The target was a PIN domain nuclease from Bacteroidota.

Target sequence: MEIICLDTSVLVEYYRSKDKSKSFWFALSMKYQFNIPAVVKYEILRGDKKKDKFWINIFEYISILPFDTECAEIASEIYQLLKGKNQLVGSDDIMIAATAKKNKLKIATVNSEHFYRIEGIKIISPKDLNL

Starting nanobody, numbered sequentially along the chain: QVQLVESGGGLVQAGGSLRLSCAASERTINFGWMGWFRQAPGKEREFVAAILMQIDYTDYADSVKGRFTISRDNNKNTISLQMNSLKPEDTAVYYCAAKYRNLRDYSPEEWDHWGQGTQVTVSS

In silico complex, binder last:
């Protein structure tokens, strides 16, 4: 199965869902395997004061993609292009996109507007799965 | 070749608890689902609980919901079934199972690997 990169929004939407079988991540899991950017793990853990076992299990099971020096170079290129177009997005989103771009992975997100303007990445949104 | 080995079965009084474990001979990273089924004498094998491994999604048969908890331990290539508030109706051979496909289908014929089973007997 194809491997795709998860944005924080996908994990949070699943975690908060009352019926997890109707979540975007559940639908994705029928078609894809996953990698998680290190920045996404950071965003999750900085808000996880009680160290919920759910996150421990997920991060032990799913491979974490490092944010390395090549990611930093790609992130800087993305930043310059978006700034030049007056279309800047959050710094974490740029780093997530750079990680996905370096690894040649699509990004699954419920916030497609955060990534839509970034050249050279492909997005999977809930609309792509008719959700 | 994948082997699944159950442990933790036994005899318990009604209202008691047991914890079953299932060890896989190889890493479980390639399974879509792992789960537990049971078979009472004279009955067909029925679904008890399952976990979709990569997203930690758990599901239960209505008859055990709230009493049983399925969990995983990636470091030990194991899944477990904590069974609380046991009833005589829970008496069965319990089977660990795994399948590669991610489609949510709890029909026994859709599952690729089976353990030998462990007996659970709940006395009244």
């Amino acid at each position: 199965m194809e491997i795709i990169c998860l944005d924080t929004s996908v994990l949070v939407e699943y975690y908060r869902s009352k019926d997890k079988s109707k979540s975007f991540w559940f639908a994705l899991s029928m078609k894809y395997q996953f990698n998680i950017p290190a920045v996404v793990k950071y965003e999750i853990l900085r808000g996880d004061k009680k160290k919920d076992k759910f996150w421990i299990n997920i991060f032990e099971y799913i491979s974490i993609l490092p944010f390395d020096t090549e990611c930093a170079e790609i992130a800087s290129e993305i930043y310059q292009l978006l700034k030049g177009k007056n279309q800047l997005v959050g710094s974490d989103d740029i780093m997530i996109a750079a990680t996905a771009k370096k690894n040649k992975l699509k990004i699954a997100t419920v916030n497609s507007e955060h990534f839509y303007r970034i050249e050279g990445i492909k997005i999977i949104s809930p609309k792509d799965l008719n959700l | 070749q994948v082997q699944l080995v159950e442990s933790g079965g036994g005899l318990v009084q009604a209202g008691g608890s047991l914890r079953l474990s299932c060890a896989a001979s190889e890493r479980t990273i390639n399974f879509g689902w792992m789960g537990w089924f049971r078979q009472a004498p004279g009955k067909e094998r029925e679904f008890v609980a399952a976990i979709l491994m990569q997203i930690d999604y758990t599901d239960y048969a209505d008859s055990v919901k709230g009493r049983f908890t399925i969990s995983r331990d990636n470091n030990k290539n194991t899944i477990s079934l904590q069974m609380n508030s046991l009833k005589p109706e829970d008496t069965a051979v319990y089977y660990c199972a795994a399948k590669y496909r991610n489609l949510r289908d709890y029909s026994p014929e859709e599952w690729d690997h089976w353990g030998q089973g462990t007996q659970v007997t709940v006395s009244s």

All structures and binding effects described here, however plausible, were computed rather than measured.

## Variant 1: Y57, N102 and L103

With Y57->Q in CDR2 and N102->Q and L103->R in CDR3, computed binding fell sharply below that of the starting nanobody, the initial template. Binder Y57 had rested against target K20, S21 and F26, N102 had hydrogen-bonded to the target S29 backbone, and L103 had only grazed target M30. The variant could not be placed reliably, and no single substitution could be blamed.

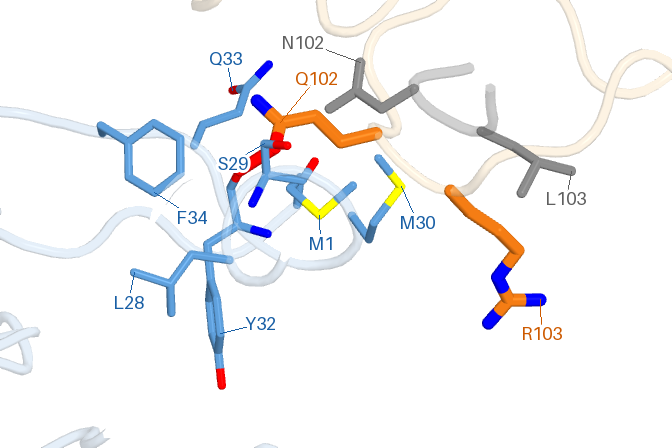
N102->Q and L103->R near target S29, M30 and Y32, with old side chains gray, new ones orange and target residues blue. These views use one predicted model apiece and draw its polar contacts as dashes; only those that persist from model to model count as bonds in the text.

## Variant 2: I29, L52 and N102

Combining I29->F, L52->I and N102->S gave a poorer predicted binder. Binder I52 still met target F26, but F29 made no lasting contact. The shorter S102 lost the hydrogen bond to target S29 and scarcely reached M30, which may have contributed.

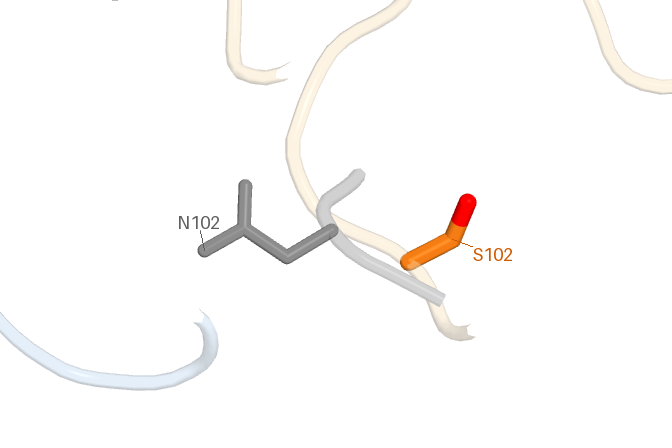
N102->S, with the old binder laid onto the new pose.

## Variant 3: R104

R104->E was predicted to be severely damaging. The binder's arginine had lain against target F26, whereas glutamate left no dependable pose. An aromatic face generally suits a long, positively charged side chain better than a carboxylate, a possible reason for the loss.

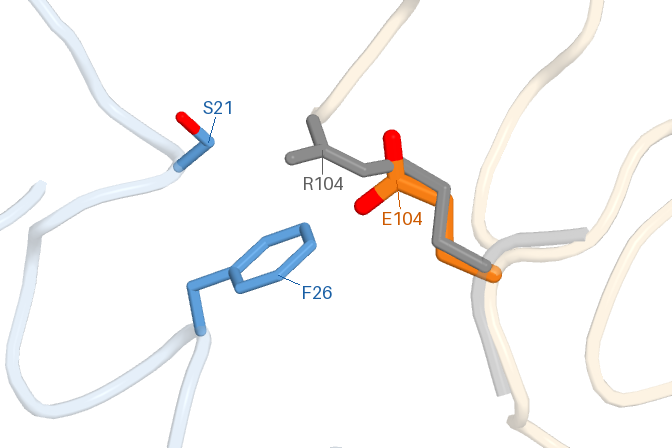
R104->E beside target S21 and F26, with the variant laid onto the template's pose.

## Variant 4: I55

I55->P in CDR2 was expected to hurt binding greatly. Binder I55 had nestled among target Y14, W25, F26 and S29, with a backbone hydrogen bond to Y14. Proline restricts the backbone and lacks an amide hydrogen, so it may have disturbed this fit, though its pose was too uncertain to tell.

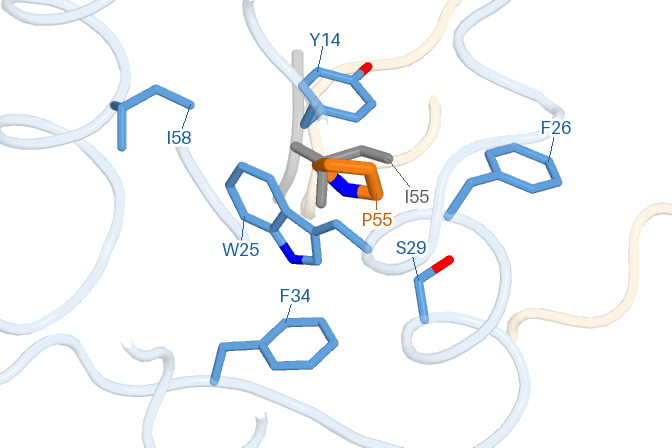
I55->P among target Y14, W25, F26 and S29.

## Variant 5: I55

Computed binding went down steeply with I55->Y. No convincing arrangement replaced the isoleucine's contacts. The largely aromatic site around target Y14, W25 and F26 probably suited a compact aliphatic group better than a bulky phenol.

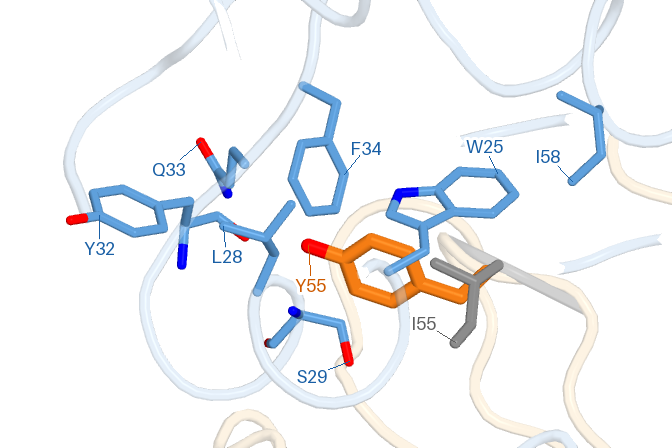
I55->Y near target W25, S29 and F34, with the variant laid onto the template's pose.

## Variant 6: F31, I55 and Y57

Together, F31->L, I55->T and Y57->W made a much poorer predicted binder, with no trustworthy pose. Binder F31 had only brushed target Y61, while I55 and Y57 had both leaned on target F26. Added polarity at 55 or bulk at 57 could have been responsible, but their effects were not separated.

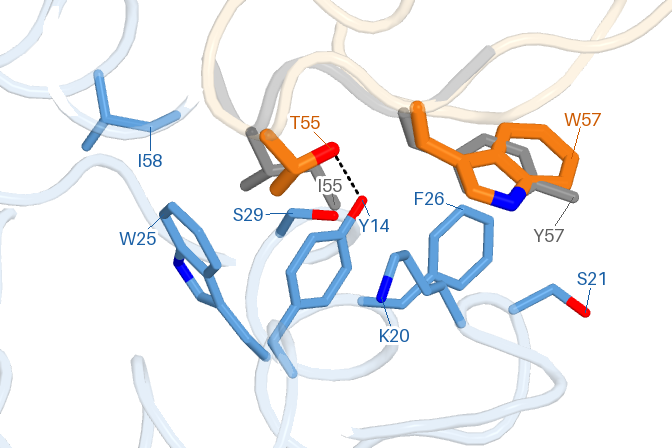
I55->T and Y57->W near target Y14, K20, W25 and F26.

## Variant 7: Y57

On its own, Y57->T was predicted to be highly damaging. The binder's tyrosine had spanned target K20, S21 and F26, and without it the complex could not be modelled with confidence. Threonine was probably too short to cover that surface.

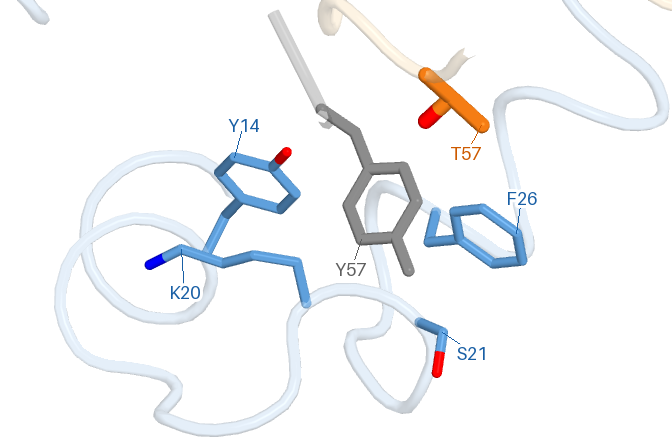
Y57->T beside target K20, S21 and F26.

## Variant 8: Q54 and N102

With Q54->V and N102->R, computed binding went up. Binder V54 kept contact with target F34 but gave up Y61 and the hydrogen bond to the Y32 backbone. Binder R102 retained the contacts with target S29 and M30, reached M1, and added hydrogen bonds to Q33 and the Y32 backbone. Arginine's length and multiple donors plausibly suited these exposed acceptors, though neither substitution was tested alone. This variant became the template.

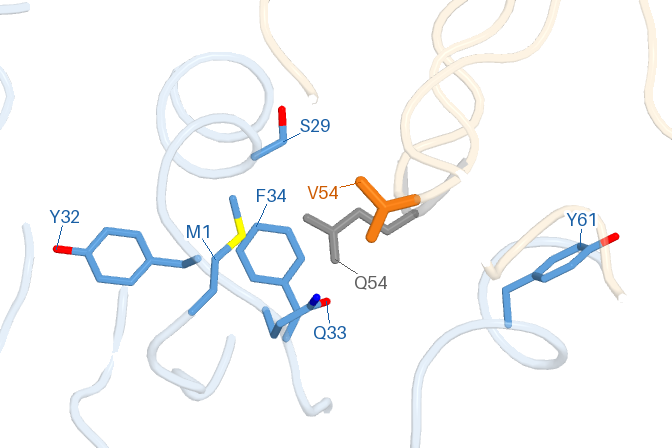
Q54->V near target Y32, F34 and Y61.

## Variant 9: D56

D56->L in CDR2 was predicted to be advantageous. The binder's aspartate had touched only target F54, while leucine also reached N57 and I58, probably because this partly hydrophobic helical surface preferred an uncharged partner. Elsewhere, binder T28 gained a hydrogen bond to target Y61, and R102 lost its bond to target Q33. L56 was carried into the template.

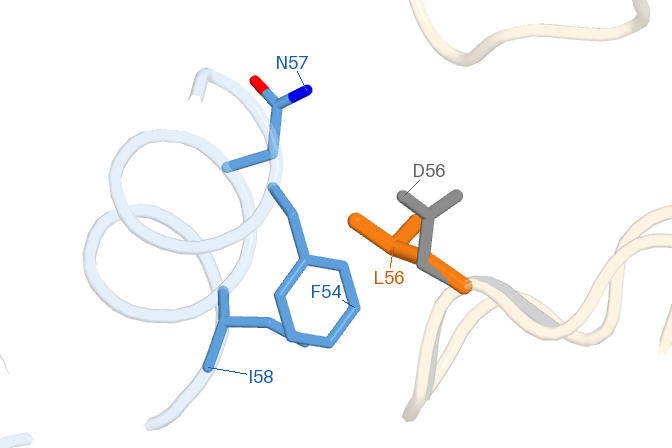
D56->L against target F54, N57 and I58.

## Variant 10: I55, Y57 and R104

The combination of I55->F, Y57->W and R104->P was expected to hurt badly. All three original binder residues had contacted target F26, and no reliable pose remained. Larger rings may have crowded the site, or proline may have distorted CDR3.

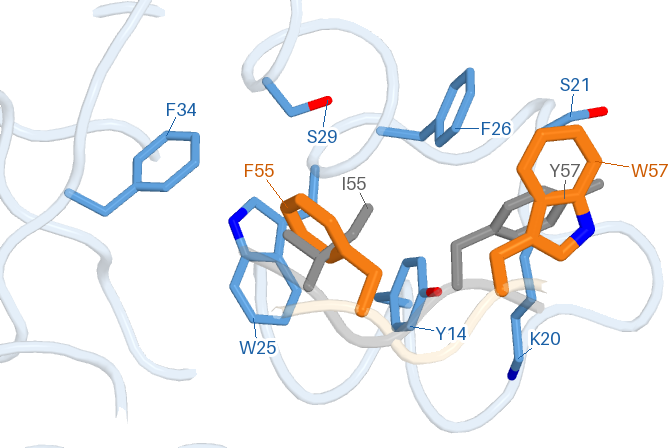
I55->F and Y57->W around target Y14, W25 and F26.

## Variant 11: T28, I29 and Y57

T28->N and I29->R in CDR1, together with Y57->S, sent computed binding far down. Both CDR1 positions lost their hold on target Y61, although binder V54 gained contact with it. Binder S57 kept target F26 and formed a backbone hydrogen bond with Y14, but no longer covered K20 or S21. Either set of losses could have mattered.

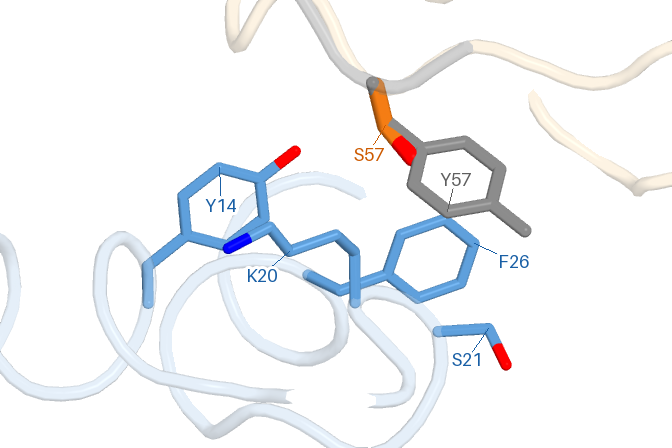
Y57->S near target Y14, K20, S21 and F26.

## Variant 12: R102

R102->I produced a far poorer predicted binder. The pose shifted, moving position 102 from target M1, S29, M30 and Y32 to F54 and N57. Binder T28 and I29 also lost target Y61, and binder L52 lost target F26. Isoleucine's side chain cannot donate hydrogen bonds, suggesting that arginine's bonds to the target backbone had helped orient the nanobody.

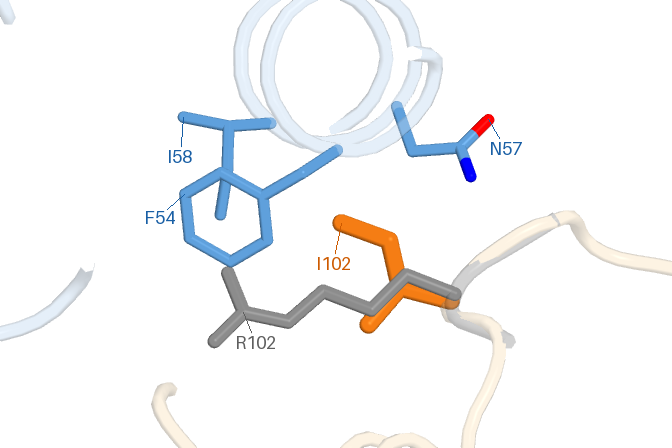
R102->I near target F54, N57 and I58, with the old binder laid onto the new pose.

## Variant 13: V54

V54->I was predicted to be tolerated, leaving binding about unchanged. Both side chains sat against target F34, so the extra carbon apparently fitted without adding much. Binder R102 regained its hydrogen bond to target Q33, with no evident benefit. The template kept valine.

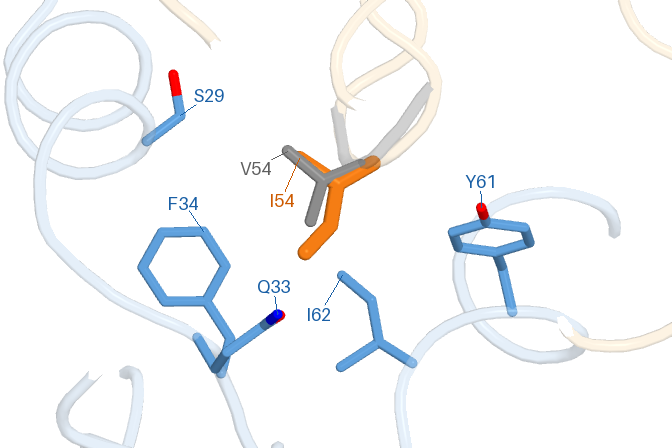
V54->I near target Q33, F34 and Y61.

## Variant 14: I29, L56 and L103

I29->L, L56->Y and L103->R were together expected to help. Binder L29 stayed on target Y61, Y56 kept target F54 and N57 but not I58, and R103, like the leucine, only skimmed target M30. Binder V54 gained target Y61 and I62, while T28 lost its earlier hydrogen bond to Y61. These contacts did not clearly explain the gain, though closer seating of V54 may have contributed. All three substitutions entered the template.

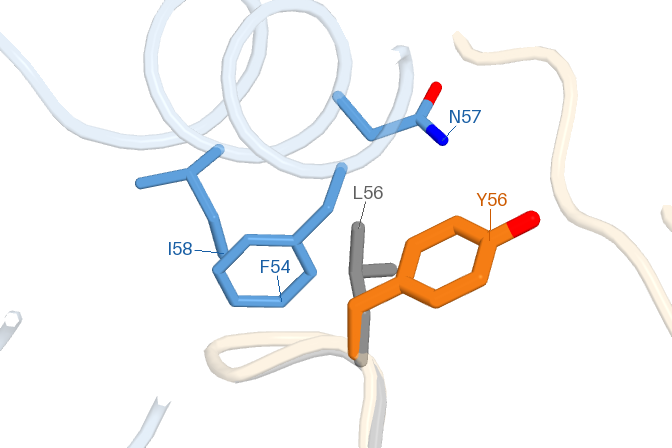
L56->Y beside target F54, N57 and I58.

## Variant 15: I55 and R104

Pairing I55->P with R104->H lowered computed binding drastically. Binder P55 still touched target Y14, W25 and S29, but lost F26 and the backbone hydrogen bond to Y14. Binder Y56 bonded to Y14 instead and left target F54 and N57, while binder M53 lost target Y61. Binder H104 and W33 settled against target F26, which R104 had by then only grazed. The pattern suggested a rearranged CDR2, consistent with proline's effect alone.

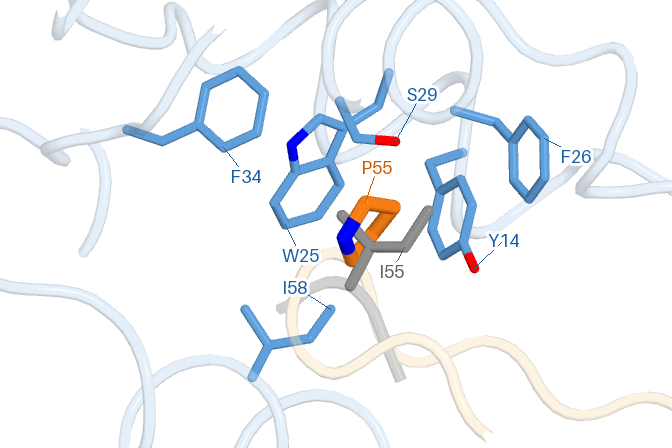
I55->P amid target Y14, W25, F26 and S29.

## Variant 16: L52, M53 and R104

L52->F, M53->I and R104->T were jointly predicted to be very damaging. Binder F52 extended from target F26 to S29 and M30, I53 kept target Y61, and T104 hardly reached target F26. However, binder Y56 lost target F54, and framework R72 stopped resting on target N57. The larger ring may have eased the binder away from that helix, but its effect was not isolated.

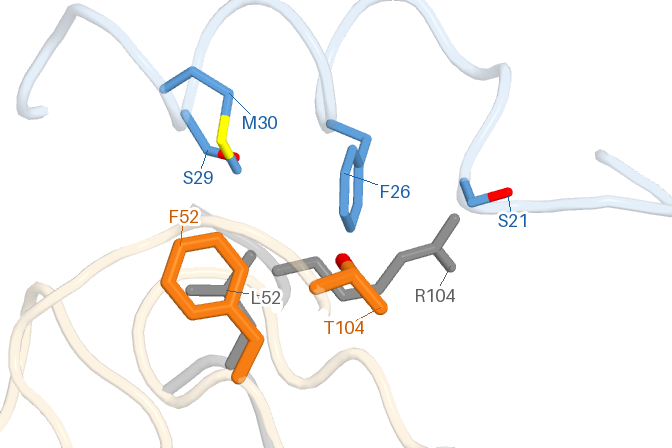
L52->F and R104->T near target S21, F26, S29 and M30.

## The resulting design

Variant 14 was the best overall, a far better predicted binder than the starting nanobody, with a confidently modelled interface. It carried I29->L, Q54->V, D56->Y, N102->R and L103->R.

Final sequence: QVQLVESGGGLVQAGGSLRLSCAASERTLNFGWMGWFRQAPGKEREFVAAILMVIYYTDYADSVKGRFTISRDNNKNTISLQMNSLKPEDTAVYYCAAKYRRRRDYSPEEWDHWGQGTQVTVSS

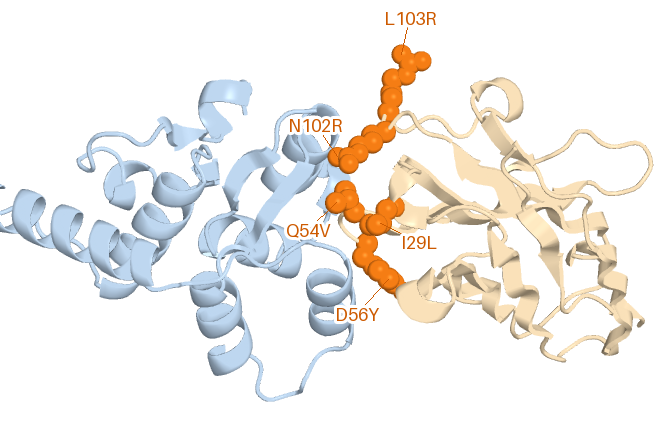
The whole final complex, with the target pale blue, the binder pale orange and side chains that differ from the start as orange spheres.

## What the predictions favored

The predictions favored a largely hydrophobic CDR2 at the heart of the interface. Binder I55 fitted among target Y14, W25, F26 and S29, and binder Y57 covered target K20, S21 and F26. Valine or isoleucine at binder 54 suited target F34, while leucine or tyrosine at 56 suited target F54 and N57, with tyrosine tested only in combination.

Around that center, the favored design used arginine at binder 102 to hydrogen-bond to the target S29 and Y32 backbone. Binder L29, M53, V54 and framework R72 and N74 surrounded target Y61, which also shared a backbone hydrogen bond with binder T28. Binder L52 rested on target F26.

The clearest choices to avoid, each predicted to be damaging alone, were proline or tyrosine at binder 55, threonine at 57, isoleucine at 102 and glutamate at 104. Every variant that replaced I55, Y57 or R104 was a much poorer predicted binder, so the predictions favored keeping all three, even though R104 ended with only slight target contact.